# Reading an antibody interface with a spider death domain, edit by edit

The starting design was a 223-residue antibody Fv, modelled against a death domain-containing protein from the Araneoidea spiders. Its light chain lay against a largely helical face of the target, while its heavy chain reached toward the target's two ends.

Target sequence, possibly one domain of the full protein: MASYFIYIHQLPFQPRRELCRILDADTRWEELGGIHMDYDVKTLTLIGQVLQRDKSPTWELLNKYSEQNGTIKRLFVMLARMDHQRAMSVLKPYVEE

Starting design: VH: QVQLQESGPGLVKPSETLSLTCTVSGFSVSSYNVHWVRQAPGKGLEWLGVIQLNGKTYYNTPFTSRLTISVDTSKNQFSLKLSSVTAADTAVYYCAREDNDGLAHWGQGTLVTVSS VL: EIVLTQSPDFQSVTPKEKVTITCRASQSVFFFLHWYQQKPDQSPKLLIKHAKKLLSGIPSRFSGSGSGTDFTLTINSLEAEDAATYYCQQELDEISTFGQGTKLEIK

Here is the predicted structure of the unmutated complex.
Amino acid sequence: MASYFIYIHQLPFQPRRELCRILDADTRWEELGGIHMDYDVKTLTLIGQVLQRDKSPTWELLNKYSEQNGTIKRLFVMLARMDHQRAMSVLKPYVEE
Amino acid sequence: QVQLQESGPGLVKPSETLSLTCTVSGFSVSSYNVHWVRQAPGKGLEWLGVIQLNGKTYYNTPFTSRLTISVDTSKNQFSLKLSSVTAADTAVYYCAREDNDGLAHWGQGTLVTVSS
Amino acid sequence: EIVLTQSPDFQSVTPKEKVTITCRASQSVFFFLHWYQQKPDQSPKLLIKHAKKLLSGIPSRFSGSGSGTDFTLTINSLEAEDAATYYCQQELDEISTFGQGTKLEIK
């Protein structure tokens, strides 16, 4: 049967890693988490501290959103509302198919 | 082969609870989102709600106080309950399976008439 | 709530003509818009998903276009069997809505 991608934890490693590179580099993971996922400043600060351990803030943000049953489609819509074309392109195959 | 079939009483009295079952085959109830849609005679399609594969439910706004959608994995069945019905709830009721967006598989529908 | 408004409500059409049906959303649904066909006494049938993707088994005379708020279903050479009611549906978020329907009849 065809693969079925609904939840963020089902996203394959390579597209997830590419998404993290994009959102870490432009730091828009903060806008994503604070404005679109409605996380408070304390939570975003803790997520950002992973940089001191050479870890991806976006990866940690996505883990937290996944714990709340976050979906790939919902994430795509958030990125679309941010007008983030590059990040949207990474997810588009997993939302259309 | 994917199949869905609605069943339940065809006549329900006003103020009572409408209760329907959607029996499915050809797929696991825990693997797909299932929606309920209704259509009053001569009218358009009205989306009622969805139960997602993780068990979460979402209802169309006018129905949030009256509608319950549930799943019974042991019976391979979905259920709809609509409380406090009136004549306005007379409709053909469908269950439909989403196929990574889009309702690609529909039951044949069952008419429920609300009348004294 | 996202309201979908179809146009026209009704259209009487001649076979082999090109038919267009529009669906307008009250806010952007991006490409999360689907088209259904329903013949009398039948369940709806999904024709097109994500605005433009024609489902397997659907005749190629059907096509979809648009994004955002404005969408079009096109039947490029109408056949008698295409007489039906057509609905658009948005699935942007968890709560979905249908357009009011467009009924096509054969002259």

Binder residues carry the prefix H: for the heavy chain or L: for the light chain, and target residues have no prefix. Numbering runs sequentially along each chain.

In CDR-L1, L:Phe30, L:Phe31 and L:Phe32 together covered a hydrophobic patch made of Phe76, Val77, Ala80 and Val95. Salt bridges surrounded it, joining H:Asp101 to Lys73, L:Asp93 to Arg74 and L:Lys53 to Glu97. From CDR-H2, H:Leu53 rested against Ile6 and Tyr7.

All structures and binding changes described here are computed predictions, not laboratory observations. Each variant was made from, and compared with, the best design up to that point, called the baseline.

## 1. H:N100P

H:Asn100 in CDR-H3, which hydrogen-bonded to the backbone of Glu97, was replaced with proline. The edit was predicted to weaken binding and was dropped. The proline lay against Ile6 instead, which apparently did not make up for losing contact with the target's C-terminus.

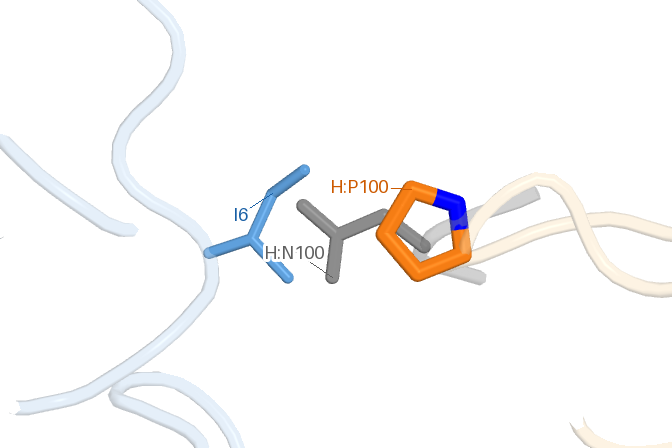
H:N100P near Ile6, with the old binder laid onto the new pose; close-ups show the old side chain in gray, the new one in orange and target residues in blue. Throughout, dashed lines are the polar contacts of just the one model drawn; a bond that most other predictions lack is treated as absent in the text.

## 2. H50R in the light chain

L:H50R put arginine in place of a CDR-L2 histidine that sat against Glu96. Predicted affinity was far lower, and the baseline stood. The model could not place this variant reliably, so the cause is uncertain. Arginine beside a glutamate looks attractive by charge, but its long side chain may not have fitted where the compact ring did.

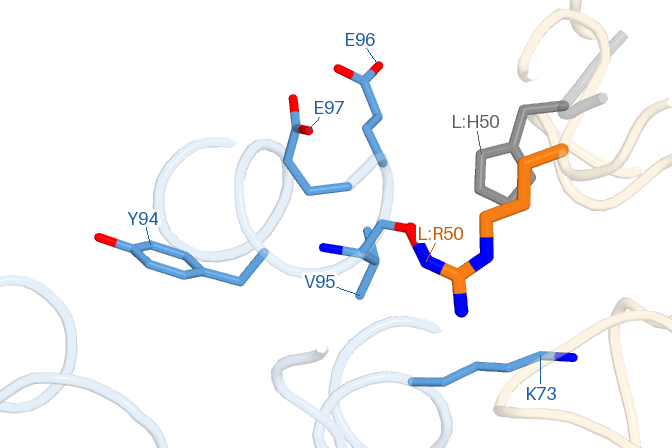
L:H50R with target residues Lys73, Tyr94, Val95, Glu96 and Glu97.

## 3. L:H50P

The same histidine, L:His50 beside Glu96, became proline. The calculation strongly disfavored the edit, so histidine stayed. Again no trustworthy pose emerged. Proline may have distorted the loop, although poor results from two such different replacements suggest that the histidine ring itself suited the site.

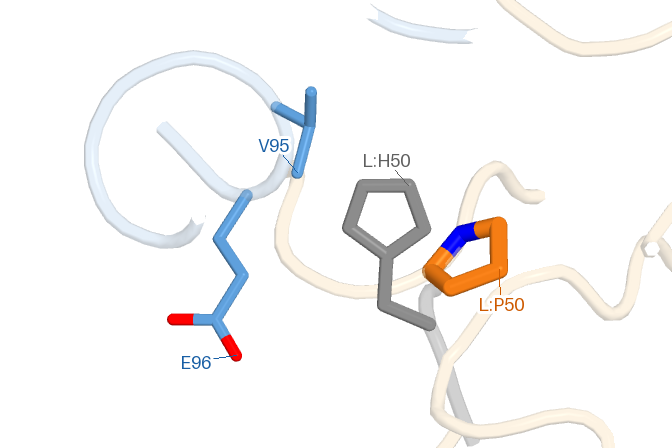
L:H50P beside the target's Val95 and Glu96.

## 4. L:F31Y

L:Phe31 nestled among Phe76, Lys92, Val95 and Glu96, and tyrosine added just a hydroxyl to its ring. By the model, this variant was far less likely to bind, and it was discarded. Its placement was too uncertain for contacts to be read. One plausible explanation is that the snug, largely nonpolar site offered the hydroxyl neither room nor a hydrogen-bond partner.

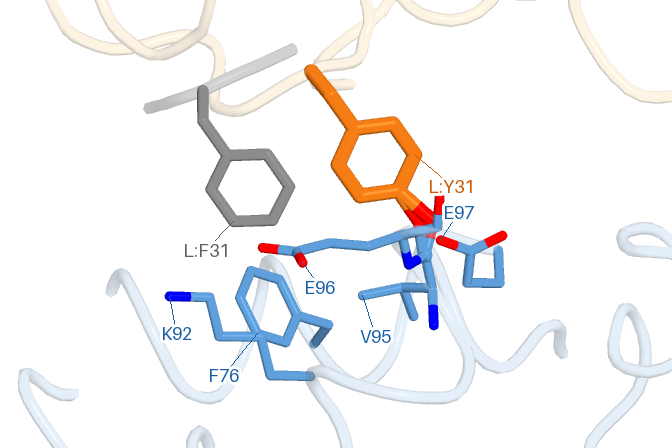
L:F31Y among the target's Phe76, Lys92, Val95, Glu96 and Glu97.

## 5. L:K49D/L:E94D

Aspartate replaced both the framework residue L:Lys49, which grazed Glu96, and L:Glu94 in CDR-L3, which lightly touched Arg74. The pair was predicted to impair binding and was not kept. The model settled on no dependable arrangement. A new acid near Glu96 could have been repelled, and a shorter one might have fallen short of Arg74, but the two effects could not be separated.

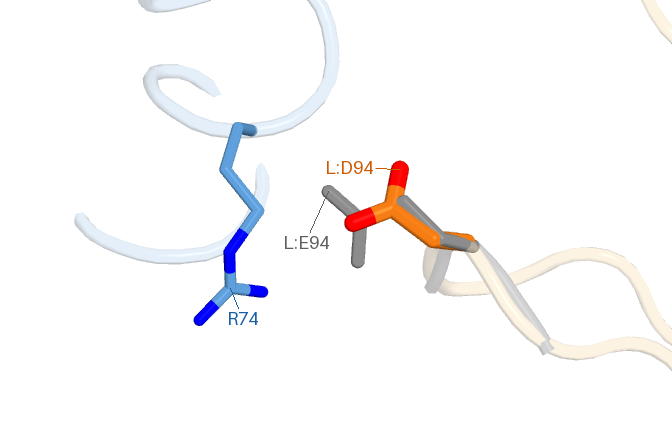
L:E94D and the target's Arg74, with the variant laid onto the earlier design's pose.

## 6. H:N33R

H:Asn33 in CDR-H1 had no consistent contact with the target before it was changed to arginine. Predicted affinity stayed about level, leaving the baseline in place. The arginine brushed Ile6 and Thr71, while L:Lys53 gained packing against Glu96 and a hydrogen bond to its backbone. These additions brought no clear benefit, a reminder that extra contacts need not make a better design.

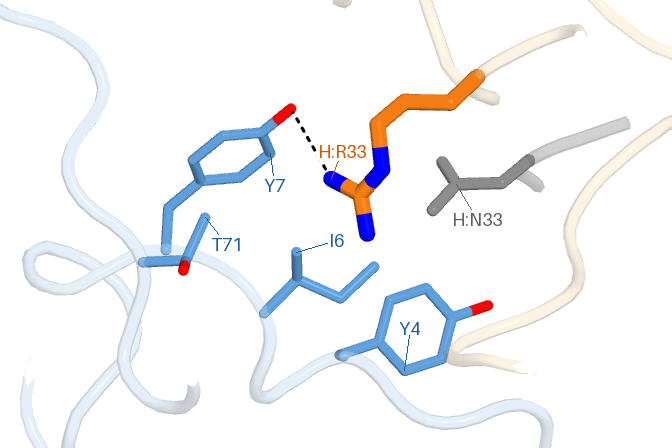
H:N33R with target residues Tyr4, Ile6, Tyr7 and Thr71.

## 7. L:F30I/L:E91D

L:Phe30, which leaned on Ala80, became isoleucine, and L:Glu91 in CDR-L3, which made a backbone hydrogen bond with Lys73, became aspartate. Together the edits were predicted to strengthen binding, and both entered the baseline.

L:Ile30 touched Phe76 as well as Ala80. L:Asp91 kept the backbone hydrogen bond and added a salt bridge to Lys73, although nearby L:Phe32 lost its contact with Val77. The branched isoleucine may have fitted the helix surface better, and the shorter acid may have placed its charge more suitably for the lysine. Neither edit was tried alone, so neither can take the credit.

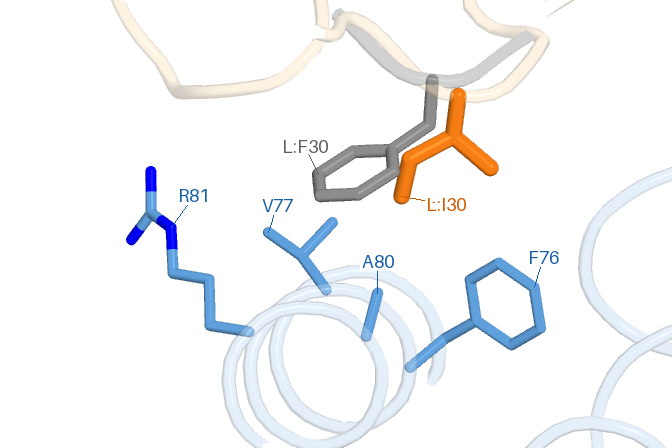
L:F30I against the target's Phe76, Val77, Ala80 and Arg81.

## 8. H:N54D

H:Asn54 in CDR-H2, in glancing contact with Tyr7 and Asn69, was swapped for aspartate. The calculation favored this edit, and it was carried forward. The aspartate made the same faint contacts, so these did not explain the gain. Because the two side chains are nearly the same shape, a longer-range effect of the negative charge is one possibility.

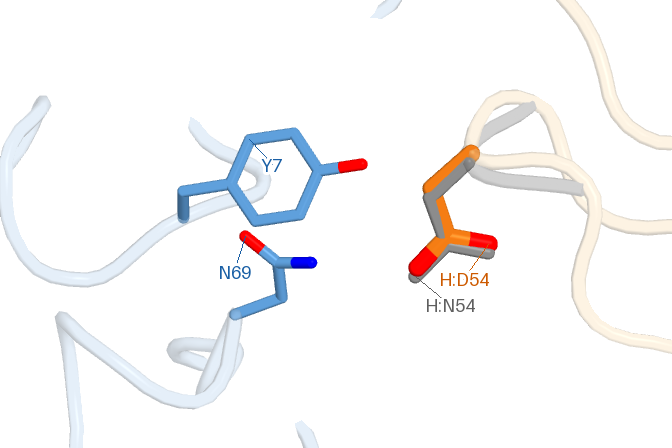
H:N54D near the target's Tyr7 and Asn69.

## 9. H:Y32F

In the baseline, H:Tyr32 of CDR-H1 hydrogen-bonded to the backbone of Met1 and lay against Ala2. Changing it to phenylalanine left predicted binding essentially unchanged, and tyrosine was retained. Without its hydroxyl, the ring gave up those contacts and met Tyr4. Either the trade was even, or these contacts with the target's N-terminus counted for little.

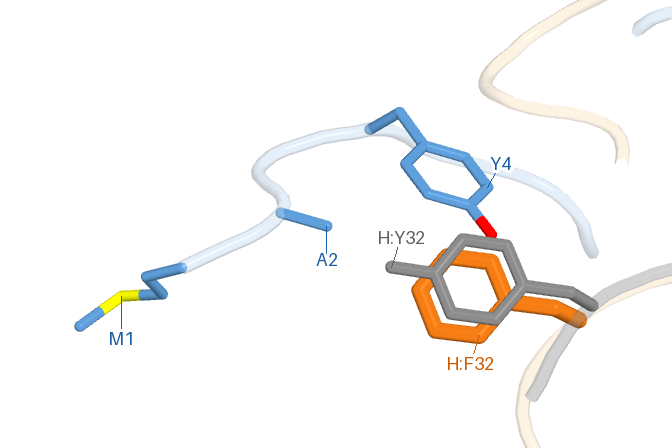
H:Y32F with target residues Met1, Ala2 and Tyr4.

## 10. L:F32E

Glutamate replaced L:Phe32, whose ring pressed against Lys73 and Phe76. The edit was predicted to weaken binding severely and was rejected. No reliable structure of the complex was obtained. Although an acid could in principle pair with Lys73, this one probably stripped cover from the hydrophobic patch and put a charge where water could not easily reach it.

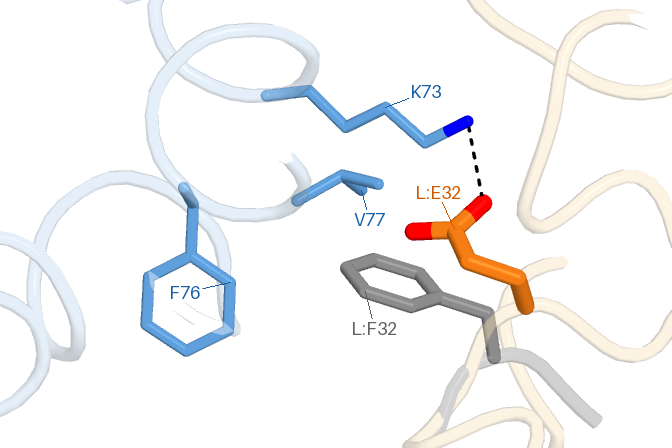
L:F32E beside the target's Lys73, Phe76 and Val77.

## 11. H:N100F

H:Asn100, which now both hydrogen-bonded to Glu97 and rested against it, became phenylalanine. By the model, the variant was about as likely to bind as the baseline, which stayed as it was. The ring spread along Val95, Glu96 and Glu97, and L:Lys53 regained a salt bridge to Glu97. These contacts seem to have offset the lost hydrogen bond.

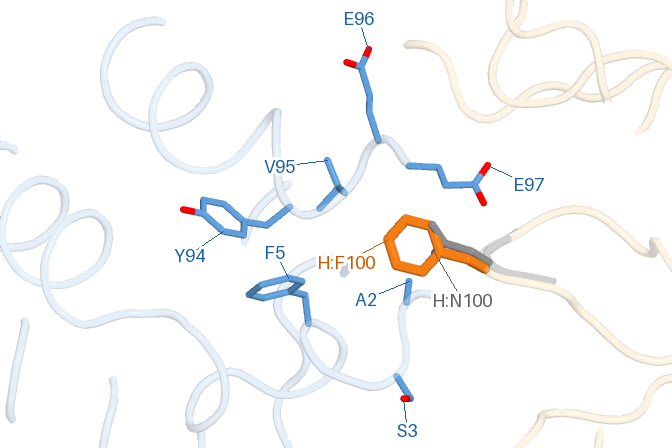
H:N100F with the target's Ala2, Ser3, Phe5 and the stretch from Tyr94 to Glu97.

## 12. H:N100A

Alanine at H:Asn100 removed the amide from the side chain that engaged Glu97. Predicted affinity was lower, so asparagine remained. The small methyl group only skimmed Tyr4 and Glu97. Taken with proline and phenylalanine, this suggests that the position needed real contact with the target's C-terminus, through either hydrogen bonding or broad packing.

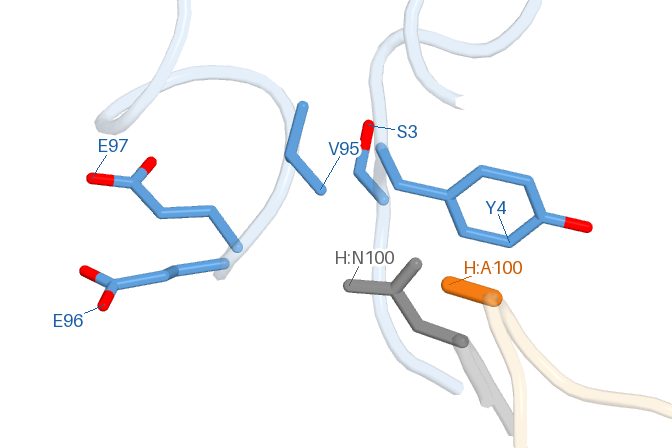
H:N100A near target residues Ser3, Tyr4, Val95, Glu96 and Glu97.

## 13. L:F31Y

The tyrosine edit recurred on the updated baseline, where L:Phe31 still touched Phe76, Lys92, Val95 and Glu96. Once more it was heavily disfavored by the calculation and left behind.

This time the contacts could be read. Tyrosine kept Phe76 and Glu96 but lost Lys92 and Val95, and L:Ile30 came away from Phe76. A new hydrogen bond from H:Asn100 to the backbone of Val95 did not compensate. Both tyrosine variants fit the idea that the hydroxyl kept the ring from seating fully.

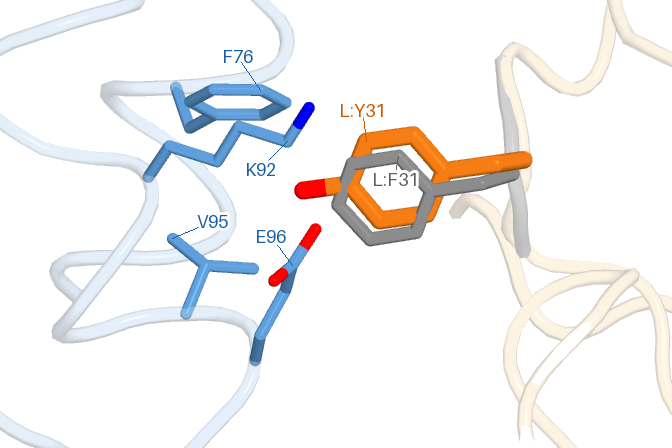
L:F31Y with the target's Phe76, Lys92, Val95 and Glu96.

## 14. L:L92V

L:Leu92 in CDR-L3, which sat against Val77, was shortened to valine. This was predicted to improve binding, and the variant became the baseline. Valine preserved the Val77 contact and gained a backbone hydrogen bond with Arg74, while L:Ile30 lost touch with Phe76. The smaller side chain may have let the loop settle closer to the helix.

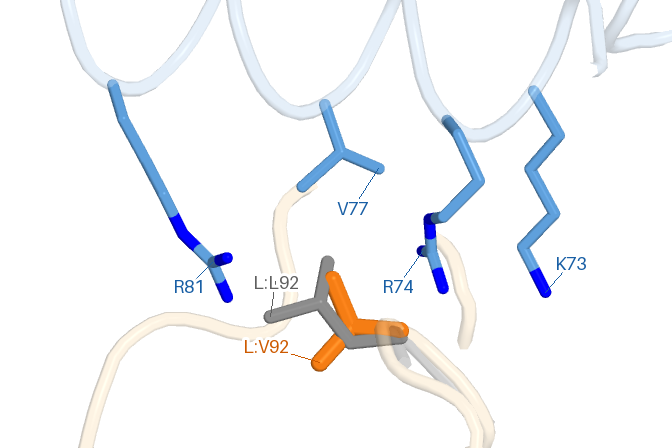
L:L92V among target residues Lys73, Arg74, Val77 and Arg81.

## 15. H:Y32E/H:R97K

H:Tyr32, by now only grazing Ala2, became glutamate, and H:Arg97 in CDR-H3, which had no lasting target contact, became lysine. The calculation showed no clear preference, and the pair was not adopted. Neither new residue engaged the target consistently. As with H:Y32F, the result suggests that H:Tyr32 was peripheral.

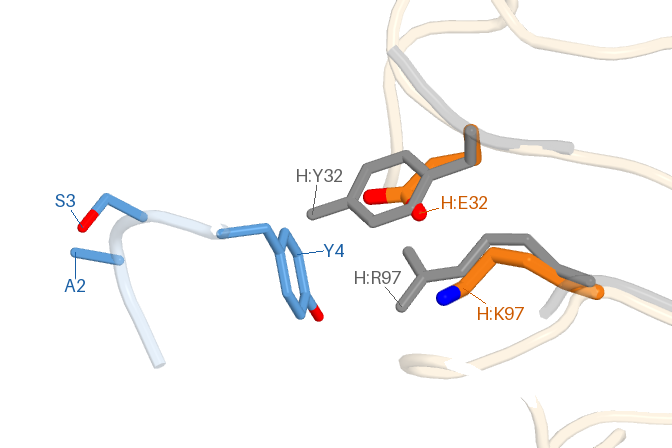
H:Y32E/H:R97K with the target's Ala2, Ser3 and Tyr4.

## The best design

Variant 14 ranked highest overall, carrying H:N54D/L:F30I/L:E91D/L:L92V. By the model, it was far more likely to bind than the starting design, and its interface was predicted with confidence.

Final design: VH: QVQLQESGPGLVKPSETLSLTCTVSGFSVSSYNVHWVRQAPGKGLEWLGVIQLDGKTYYNTPFTSRLTISVDTSKNQFSLKLSSVTAADTAVYYCAREDNDGLAHWGQGTLVTVSS VL: EIVLTQSPDFQSVTPKEKVTITCRASQSVIFFLHWYQQKPDQSPKLLIKHAKKLLSGIPSRFSGSGSGTDFTLTINSLEAEDAATYYCQQDVDEISTFGQGTKLEIK

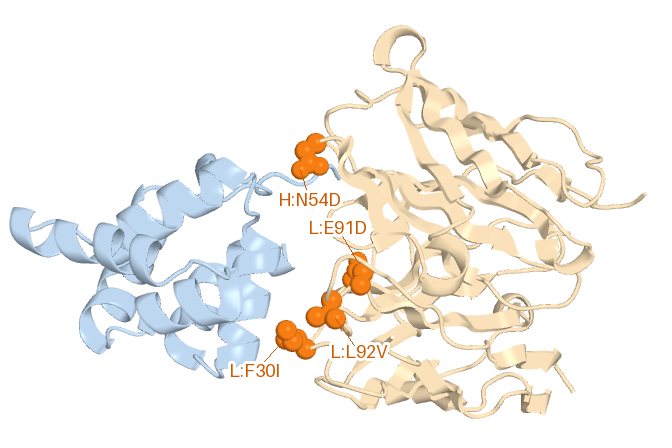
The whole final complex, with the target in pale blue, the binder in pale orange and side chains that differ from the start as orange spheres.

## What this target wants from a binder

The predictions favor a nonpolar center over the target's Phe76, Val77, Ala80 and Val95. L:Phe31 and L:Phe32 carried that center and are best kept as phenylalanines. Beside them, the best design used compact, branched side chains, with L:Ile30 on Val77 and Ala80 and L:Val92 on Val77. Of those two, only the valine was tested by itself.

Around the center, the favored design matched charge with charge. H:Asp101 and L:Asp91 paired with Lys73, L:Asp93 with Arg74 and Arg81, and L:Glu94 with Arg74. At the target's acidic end, L:Lys49 and L:Lys53 paired with Glu97. In the heavy chain, the predictions also favor H:Asp54, next to the contact between H:Leu53 and Tyr7, and a side chain able to engage Glu97, such as H:Asn100 or H:Phe100.

The model argues most strongly against adding a hydroxyl to L:Phe31, putting an acid in place of L:Phe32, or exchanging L:His50 for arginine or proline. It also disfavors alanine or proline in place of H:Asn100, and the pair L:K49D/L:E94D. An opposite charge nearby did not justify replacing a well-packed ring: the predictions favor keeping those rings and arranging salt bridges around them.